# Fitting an antibody to a GOLD domain-containing protein

How can a binder grip a site made largely of loops and small side chains? This site, on a GOLD domain-containing protein from Hymenobacter, offers little bulky hydrophobic surface, and its polar groups need new partners when they lose contact with water.

Target sequence: MKAIFTSSSRLFAAVFLGLSITSCLSDADDSSCSQEVVGSVAVVGGAKTGKVGTPVAVTYTVSIINGCGQFKELREQREANKVYLAPTVRYEGCTCPQVAADYQGTYQFVATQPGQYILNFPNVTKTITDTITIQ

Starting antibody Fv: VH: QVQLVQSGAEVKKPGASVKVSCKASGYNFTHYMLNWMRQAPGQGLEWMGWIDTDSGDTTYADKFQGRVTFTLDTSISTAYMELSRLRSDDTAVYYCARQNNKLGGAFDYWGQGTLVTVSS VL: DVVMTQSPLSLPVTLGQPASISCRSSQSLLLSNGLNFLHWYLQKPGQSPQLLIYLASNRASGVPDRFSGSGSGTDFTLKISRVEAEDVGVYYCMQVLQDPYTFGQGTKLEIK

A model of the two together, with the target as the first chain:
């Protein structure tokens, strides 16, 4: 079990967990022909207000730049009133048909406390924000 | 020194078939899509389709569906385009081109072209 | 199918003067991440086409900086700041947002 000791050993034992996780574990040298990336979000829509405990549907688009790409999941991390949302796209293959499209997703936002929440989505070099007021 | 070298000019009669080769060098053949285009005399460029050099999957423009076949011999880094039931309006220069996904699907290298003349 | 329309189809230009070529698509070529799937090629007399500009505005390797591309969505422009003799040929725009890939009709640039 290395998780706790990794930080204490100044990372020596797991310094490059990469020995394990980073590209060196590559499933047959797939770093150049297979990768998972955080997708760029361009459009965020949906209601801007809601009630405690009631889902608020937030729509978003993720750019998929070629036929090797497939939407995988939306990762969520909360910190107080800030919600960080990172869609992931997996690209597989060295030859990719050039067909580009936006993936349309929906995030169901639920808050347990009233207040103003800031949803953060990545876009290339910036963050797209959406503010939702819960009463 | 990426290079695509196509087979030589061909003269065919209506109803015949033609097979044009495109031999690649200077890069990993199975890492780039190949596309085929043609250009009738004095006319613009027309896309015929692509072949996935890794999987062998193909897509053909509707106009050529049923008459064109793309194939590969990956052991010699060569792609082929065969067009059947030739008509006089198939007279054109035929091009292969490498498609580069890192350039947004641009065709960054082209073969020198193969003139196919269809006449009775 | 996405129709690509170039103008002008014939472009006589005096050496050293600027040139501008328009390309319009029947549908937007803009993906929501800001990329336009539009490329420009030059076919010099007796030669195969060669890539000039990819993704609307990026110069391909070895292309002089007197060439520039601009535009977004449905309207695109290729500019040459100072035309040289070696720039003679036919210029094509092409979209690769979706199948079938389509070219503009071509713009023939001539000196004079």

Nothing here was measured: structures and binding outcomes alike are computed. H: and L: mark the antibody's heavy and light chains, and unprefixed residues belong to the target. Numbering is sequential along each chain. Each variant is made from and compared with the working design, the best so far.

## H:G105K and L:F37Y

H:Gly105 in CDR-H3 grazes Gln98, while L:Phe37 in CDR-L1 rests against Gln98 and Ala100. What do lysine and tyrosine do here?

The variant is predicted to bind far worse and is dropped. It has no reliable modelled position; added bulk near Gln98 may be responsible.

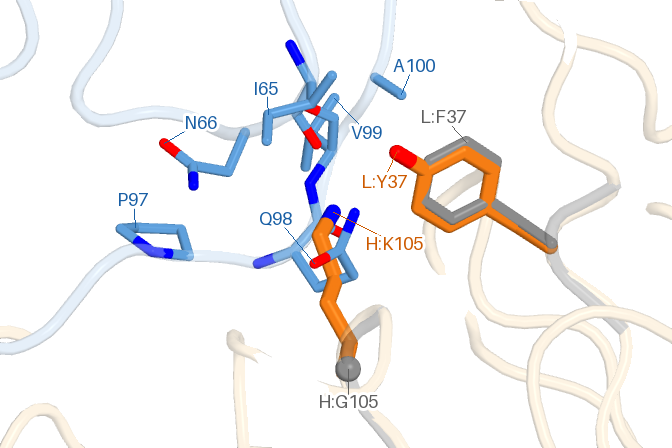
L:F37Y and H:G105K overlaid on the earlier pose near Gln98 and Ala100, with old side chains gray, new ones orange and target residues blue. Only one of the repeated predictions is pictured each time, with dashes for its possible hydrogen bonds; a bond that most other predictions lack is treated as absent in the text.

## H:T30E and H:N101Y

H:Thr30 in CDR-H1 brushes Cys94 and Thr95, and H:Asn101 in CDR-H3 hydrogen-bonds to the Cys96 backbone. How do glutamate and tyrosine compare?

They score far below the working design, which stays. No dependable complex emerges, perhaps because tyrosine cannot reproduce the short amide's backbone bond.

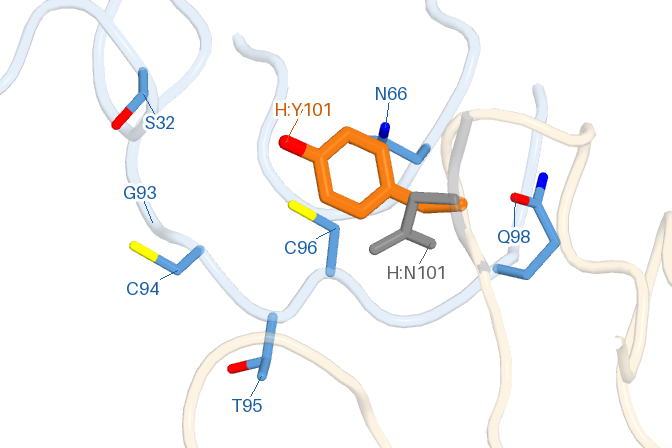
H:N101Y overlaid on the earlier pose beside Cys94, Thr95 and Cys96.

## H:G104L

H:Gly104 in CDR-H3 only skims Gln98. What happens when it becomes leucine?

The replacement is predicted to boost binding and is kept. Leucine meets Ile65, while H:Gln99 gains a hydrogen bond to the Cys96 backbone and H:Asn101 to the Cys94 backbone. The hydrophobic contact may settle CDR-H3 where its amides can reach the target's main chain.

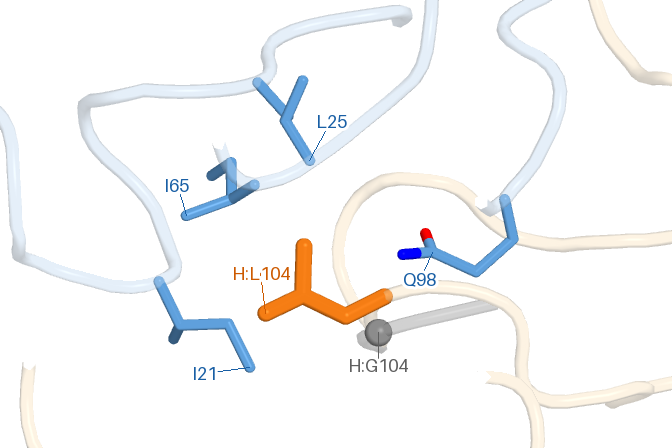
H:G104L near Ile65 and Gln98, with the old binder overlaid on the new pose.

## H:H31R and H:D52N

H:His31 in CDR-H1 lies against Cys94, and H:Asp52 in CDR-H2 hydrogen-bonds to Thr95. How do arginine and asparagine fare?

This pair outperforms the working design in silico and is carried forward. H:Arg31 contacts Cys33 and Cys94 and bonds to the Asp30 backbone. H:Asn52 bonds to both the side chain and backbone of Thr95. Arginine's reach could contribute, as could asparagine's ability to donate hydrogen bonds, which aspartate lacks.

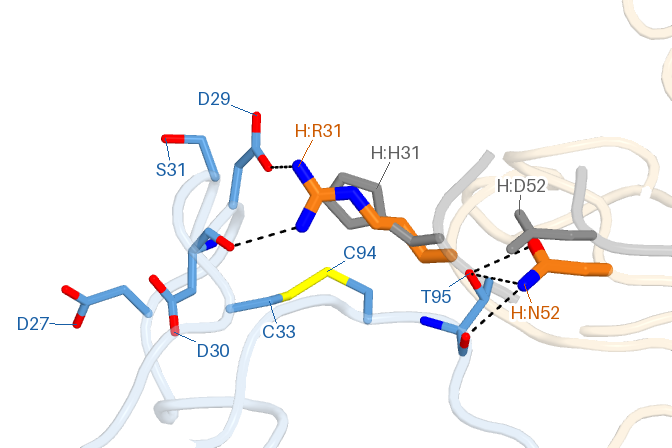
H:H31R and H:D52N with Asp30, Cys33, Cys94 and Thr95.

## H:D54K and L:D99A

H:Asp54 in CDR-H2 leans on Thr95, and L:Asp99 in CDR-L3 lightly touches Gln98 and Val99. What follows from trading these acids for lysine and alanine?

The change is expected to help, and both join the working design. H:Lys54 still meets Thr95 and L:Ala99 brushes Val99, so contacts explain little. Shedding negative charge may suit a site bearing acids such as Asp30 and Asp102.

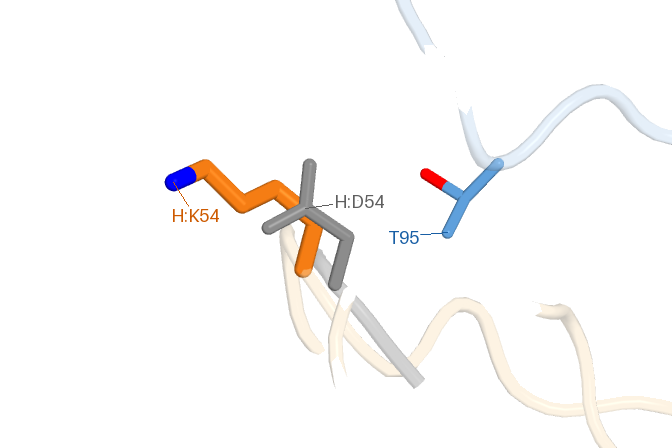
H:D54K beside Thr95.

## H:G105Q and L:Y101Q

H:Gly105 grazes Gln98, while L:Tyr101 in CDR-L3 presses against that residue and bonds to its backbone. What if both become glutamine?

Predicted binding is far worse, and neither is kept. Both glutamines contact Gln98, the backbone bond survives, and neighbours gain contacts, so the contacts do not explain the loss. Glycine's flexibility or tyrosine's ring may matter.

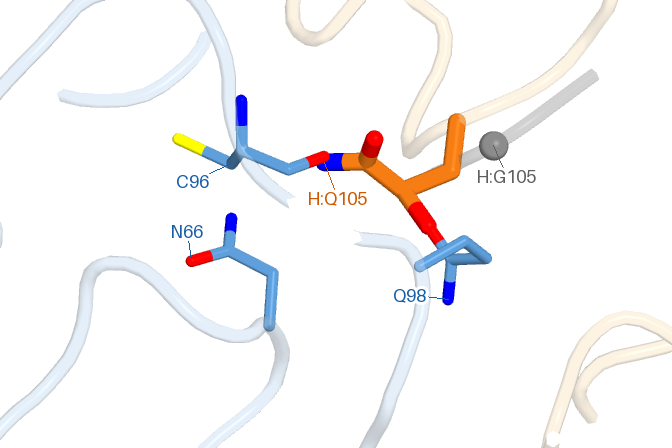
H:G105Q with Asn66, Cys96 and Gln98.

## H:K54D and L:N33D

H:Lys54 touches Thr95, and L:Asn33 in CDR-L1 sits against Ser63, bonding to it through its own backbone. How does aspartate serve at both positions?

The variant underperforms in silico and is set aside. L:Asp33 preserves the Ser63 contacts, while H:Asp54 hardly reaches Thr95. A penalty for negative charge would fit both this result and the earlier gain from removing acids.

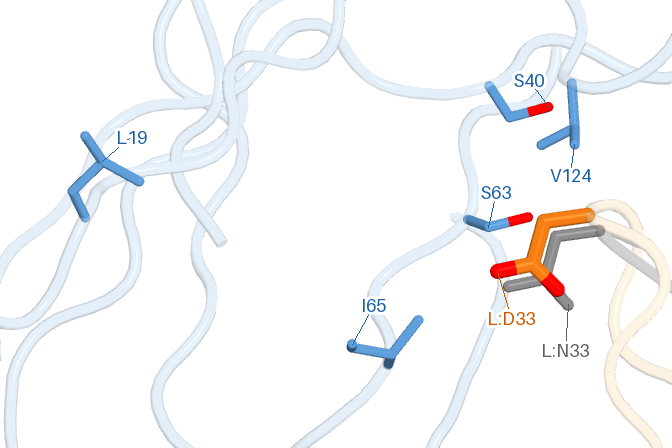
L:N33D near Ser63, Ile65 and Val124.

## H:N52Q and L:L97Q

H:Asn52 bonds to Thr95, while L:Leu97 in CDR-L3 lies against Ala100 and pairs with it backbone to backbone. What does glutamine do in each place?

The pair is expected to hurt greatly and is discarded. H:Gln52 exchanges the Thr95 bonds for contact with Pro97, and H:Lys54 loses its Thr95 packing. L:Gln97 retains only the backbone bond. An extra methylene may misalign the heavy-chain amide, though losing leucine could also cost.

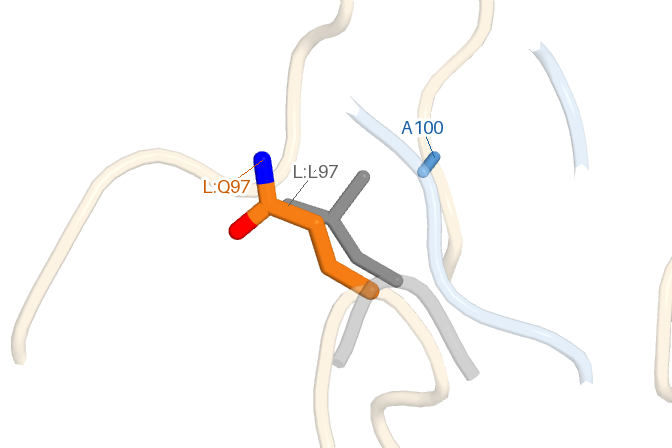
L:L97Q beside Ala100.

## H:R31K and L:L31I

H:Arg31 now contacts Asp30, Ser31 and Cys94, bonding to the Ser31 backbone. L:Leu31 in CDR-L1 nestles among Ser63, Ile65, Ala100 and Ala101. How do their close relatives, lysine and isoleucine, compare?

They score below the working design, which stands. H:Lys31 retains only Cys94, and L:Ile31 only Ala100. Matching charge or hydrophobicity seems insufficient when shape changes.

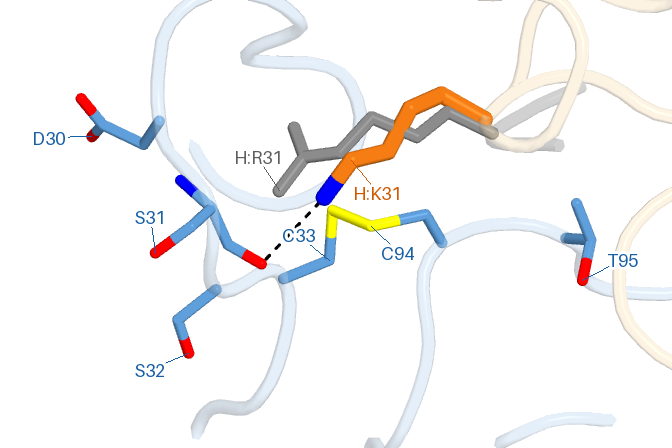
H:R31K with Asp30, Ser31 and Cys94.

## H:Y32P and L:L31F

H:Tyr32 in CDR-H1 skims Thr95, and L:Leu31 occupies the patch around Ile65 and Ala100. What comes of proline and phenylalanine?

Together they are predicted to diminish binding sharply, and are dropped. L:Phe31 additionally reaches Ile64 and Asp102, and H:Arg31 gains contacts. However, H:Gln99 loses its Cys96 bond, L:Asn33 its Ser63 packing and L:Phe37 its Gln98 packing. The ring may displace its neighbours, or proline may distort CDR-H1.

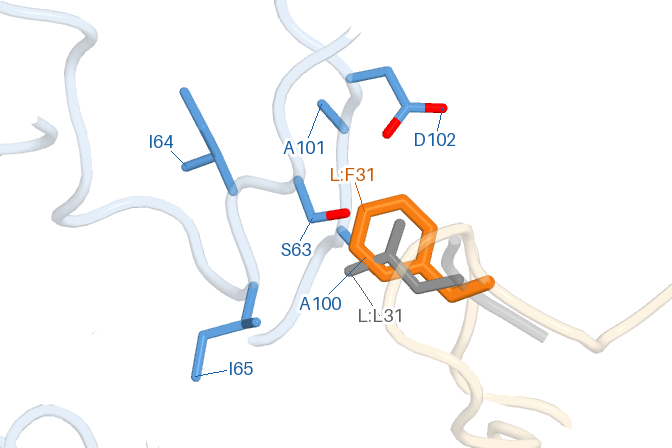
L:L31F among Ser63, Ile64, Ile65, Ala100 and Asp102.

## H:G105P and L:N33R

H:Gly105 borders Gln98, and L:Asn33 holds Ser63. What if they become proline and arginine?

The variant scores far below the working design and is not adopted. Its placement is too uncertain to read contacts. Proline could restrict CDR-H3, or arginine could crowd Ser63.

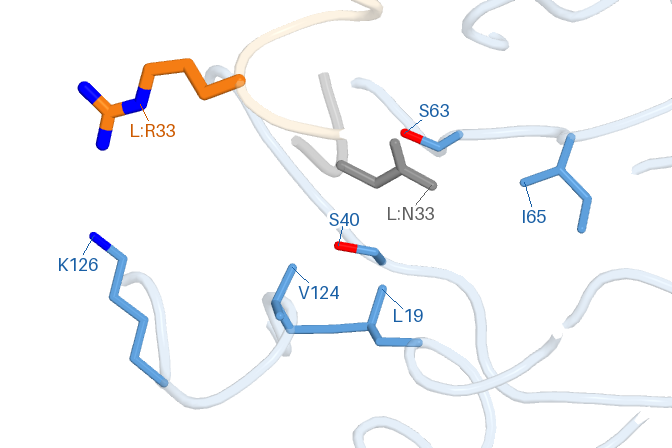
L:N33R overlaid on the earlier pose near Ser63, Val124 and Lys126.

## H:M33N

H:Met33 in CDR-H1 stretches across Thr95, Cys96 and Pro97. How does a shorter, polar asparagine fare?

This replacement alone is predicted to bind far worse, so methionine stays. H:Asn33 touches Thr95 and bonds to the Cys96 backbone but gives up packing against Cys96 and Pro97. H:Gln99 loses its Cys96 bond, and H:Asn101 switches its bond from Cys94 to Cys96. The new polar contact apparently cannot repay the lost nonpolar cover and rearranged bonding.

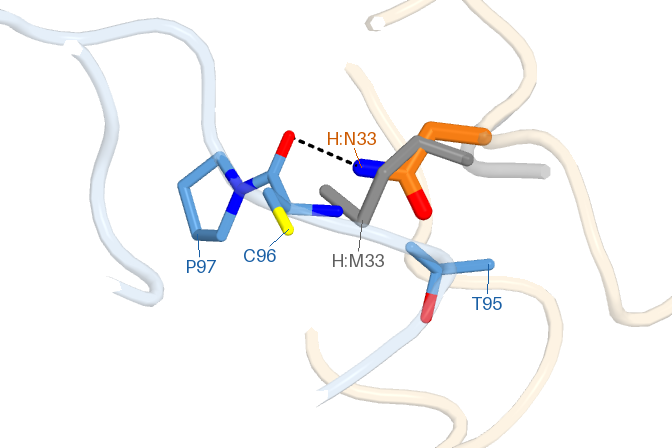
H:M33N with Thr95, Cys96 and Pro97.

## L:N33F and L:V96L

L:Asn33 meets Ser63, and L:Val96 in CDR-L3 abuts Gln98. What effect do phenylalanine and leucine have?

They underperform heavily in silico and are left behind. No trustworthy bound arrangement is found; either larger side chain might overfill its space.

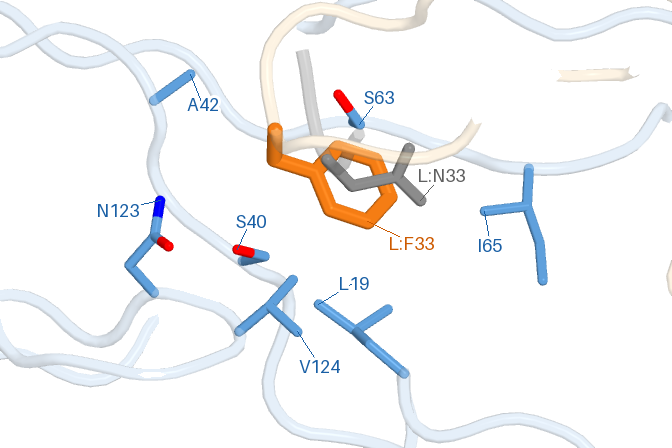
L:N33F near Ser63, Ile65 and Val124.

## H:L104T and L:Q98F

H:Leu104 now only brushes Ile65 and Gln98, while L:Gln98 in CDR-L3 grazes Val99. What happens with threonine and phenylalanine?

The pair is expected to hurt substantially, leaving the working design unchanged. The complex cannot be modelled confidently. Leucine may support its loop despite light contact, or phenylalanine may disturb CDR-L3.

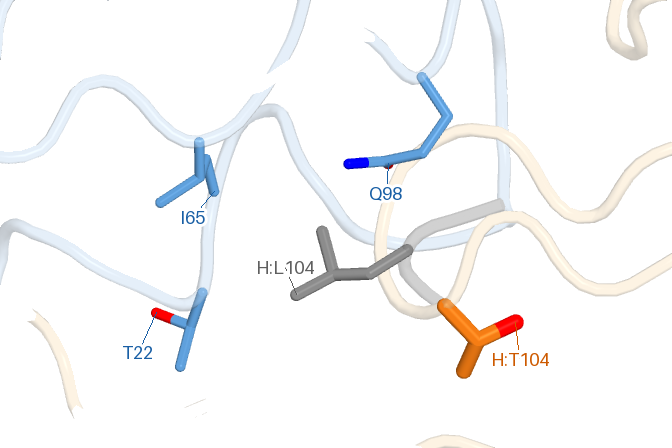
H:L104T with Thr22, Ile65 and Gln98.

## H:G105D and L:N33D

H:Gly105 skims Gln98, and L:Asn33 rests on Ser63. How does the design respond to aspartate at each?

It is predicted to bind far worse, and neither replacement stays. No reliable pose remains. L:N33D preserved its contacts in an earlier, milder loss, which casts suspicion on H:G105D without isolating it.

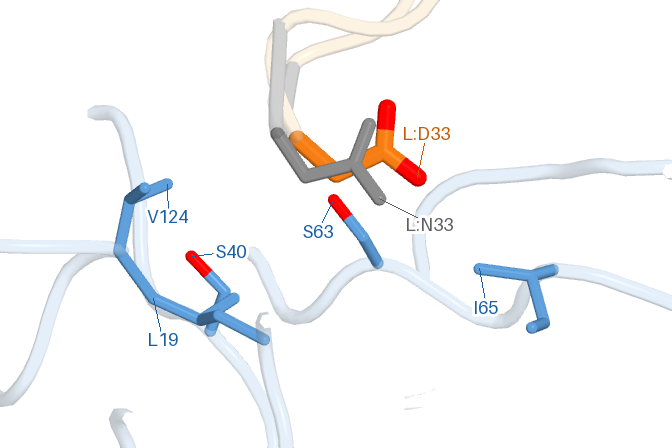
L:N33D overlaid on the earlier pose beside Ser63 and Ile65.

## H:N52M and H:G105S

H:Asn52 hydrogen-bonds to Thr95, and H:Gly105 lies at the edge of Gln98. What do methionine and serine bring?

This variant scores far below the working design and is dropped. Its binding geometry is unresolved. Methionine cannot reproduce the amide's hydrogen bonds, and even serine may disfavor a backbone shape that glycine allows.

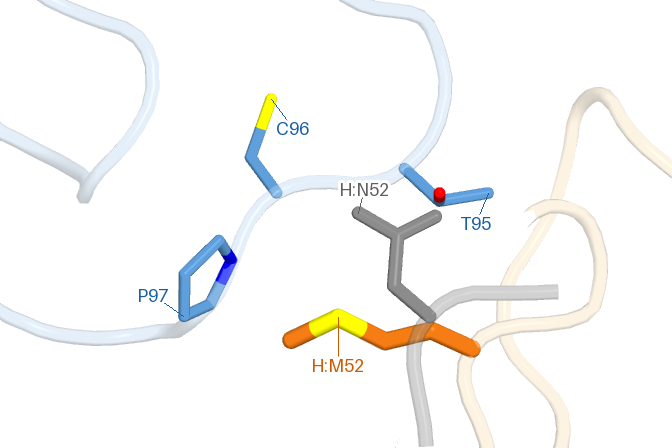
H:N52M near Thr95, Cys96 and Pro97.

## What the target wants from a binder

The best design overall: VH: QVQLVQSGAEVKKPGASVKVSCKASGYNFTRYMLNWMRQAPGQGLEWMGWINTKSGDTTYADKFQGRVTFTLDTSISTAYMELSRLRSDDTAVYYCARQNNKLLGAFDYWGQGTLVTVSS VL: DVVMTQSPLSLPVTLGQPASISCRSSQSLLLSNGLNFLHWYLQKPGQSPQLLIYLASNRASGVPDRFSGSGSGTDFTLKISRVEAEDVGVYYCMQVLQAPYTFGQGTKLEIK

It carries H:H31R, H:D52N, H:D54K, H:G104L and L:D99A. It is predicted to bind far better than the start, with moderate confidence in the modelled interface.

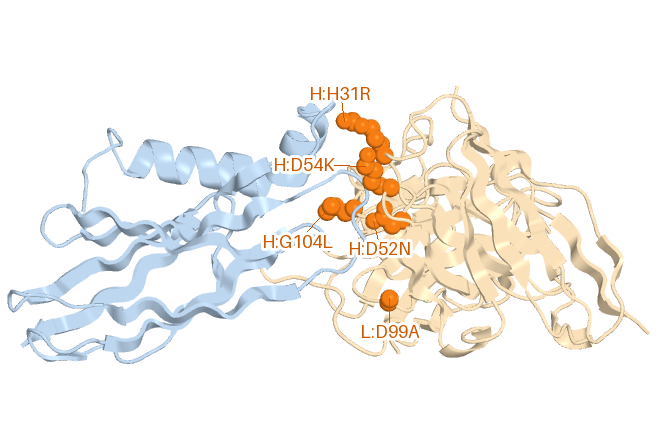
The final complex, with the target pale blue, the binder pale orange and side chains that differ from the start as orange spheres.

The predictions favor hydrogen bonds along the target backbone from Cys94 to Ala100. These come from the amides of H:Asn52, H:Gln99 and H:Asn101, from L:Tyr101 and from the main chain of L:Leu97. At the flanks, the long H:Arg31 reaches Ser31, H:Lys102 meets Leu25 and Ser26, and the small, polar L:Ser32 and L:Asn33 hold Ser63.

They also favor closely fitted nonpolar side chains: H:Met33 and H:Trp50 over Pro97, L:Leu31 and H:Leu104 near Ile65, and L:Phe37 and L:Val96 against Gln98. Only H:Met33 and H:Leu104 are supported by isolated replacements.

Paired replacements argue more tentatively against adding acids, enlarging light-chain contact residues, lengthening H:Asn52 or replacing H:Gly105. Extra contacts alone do not ensure better predicted binding, especially when existing packing or backbone bonds are lost.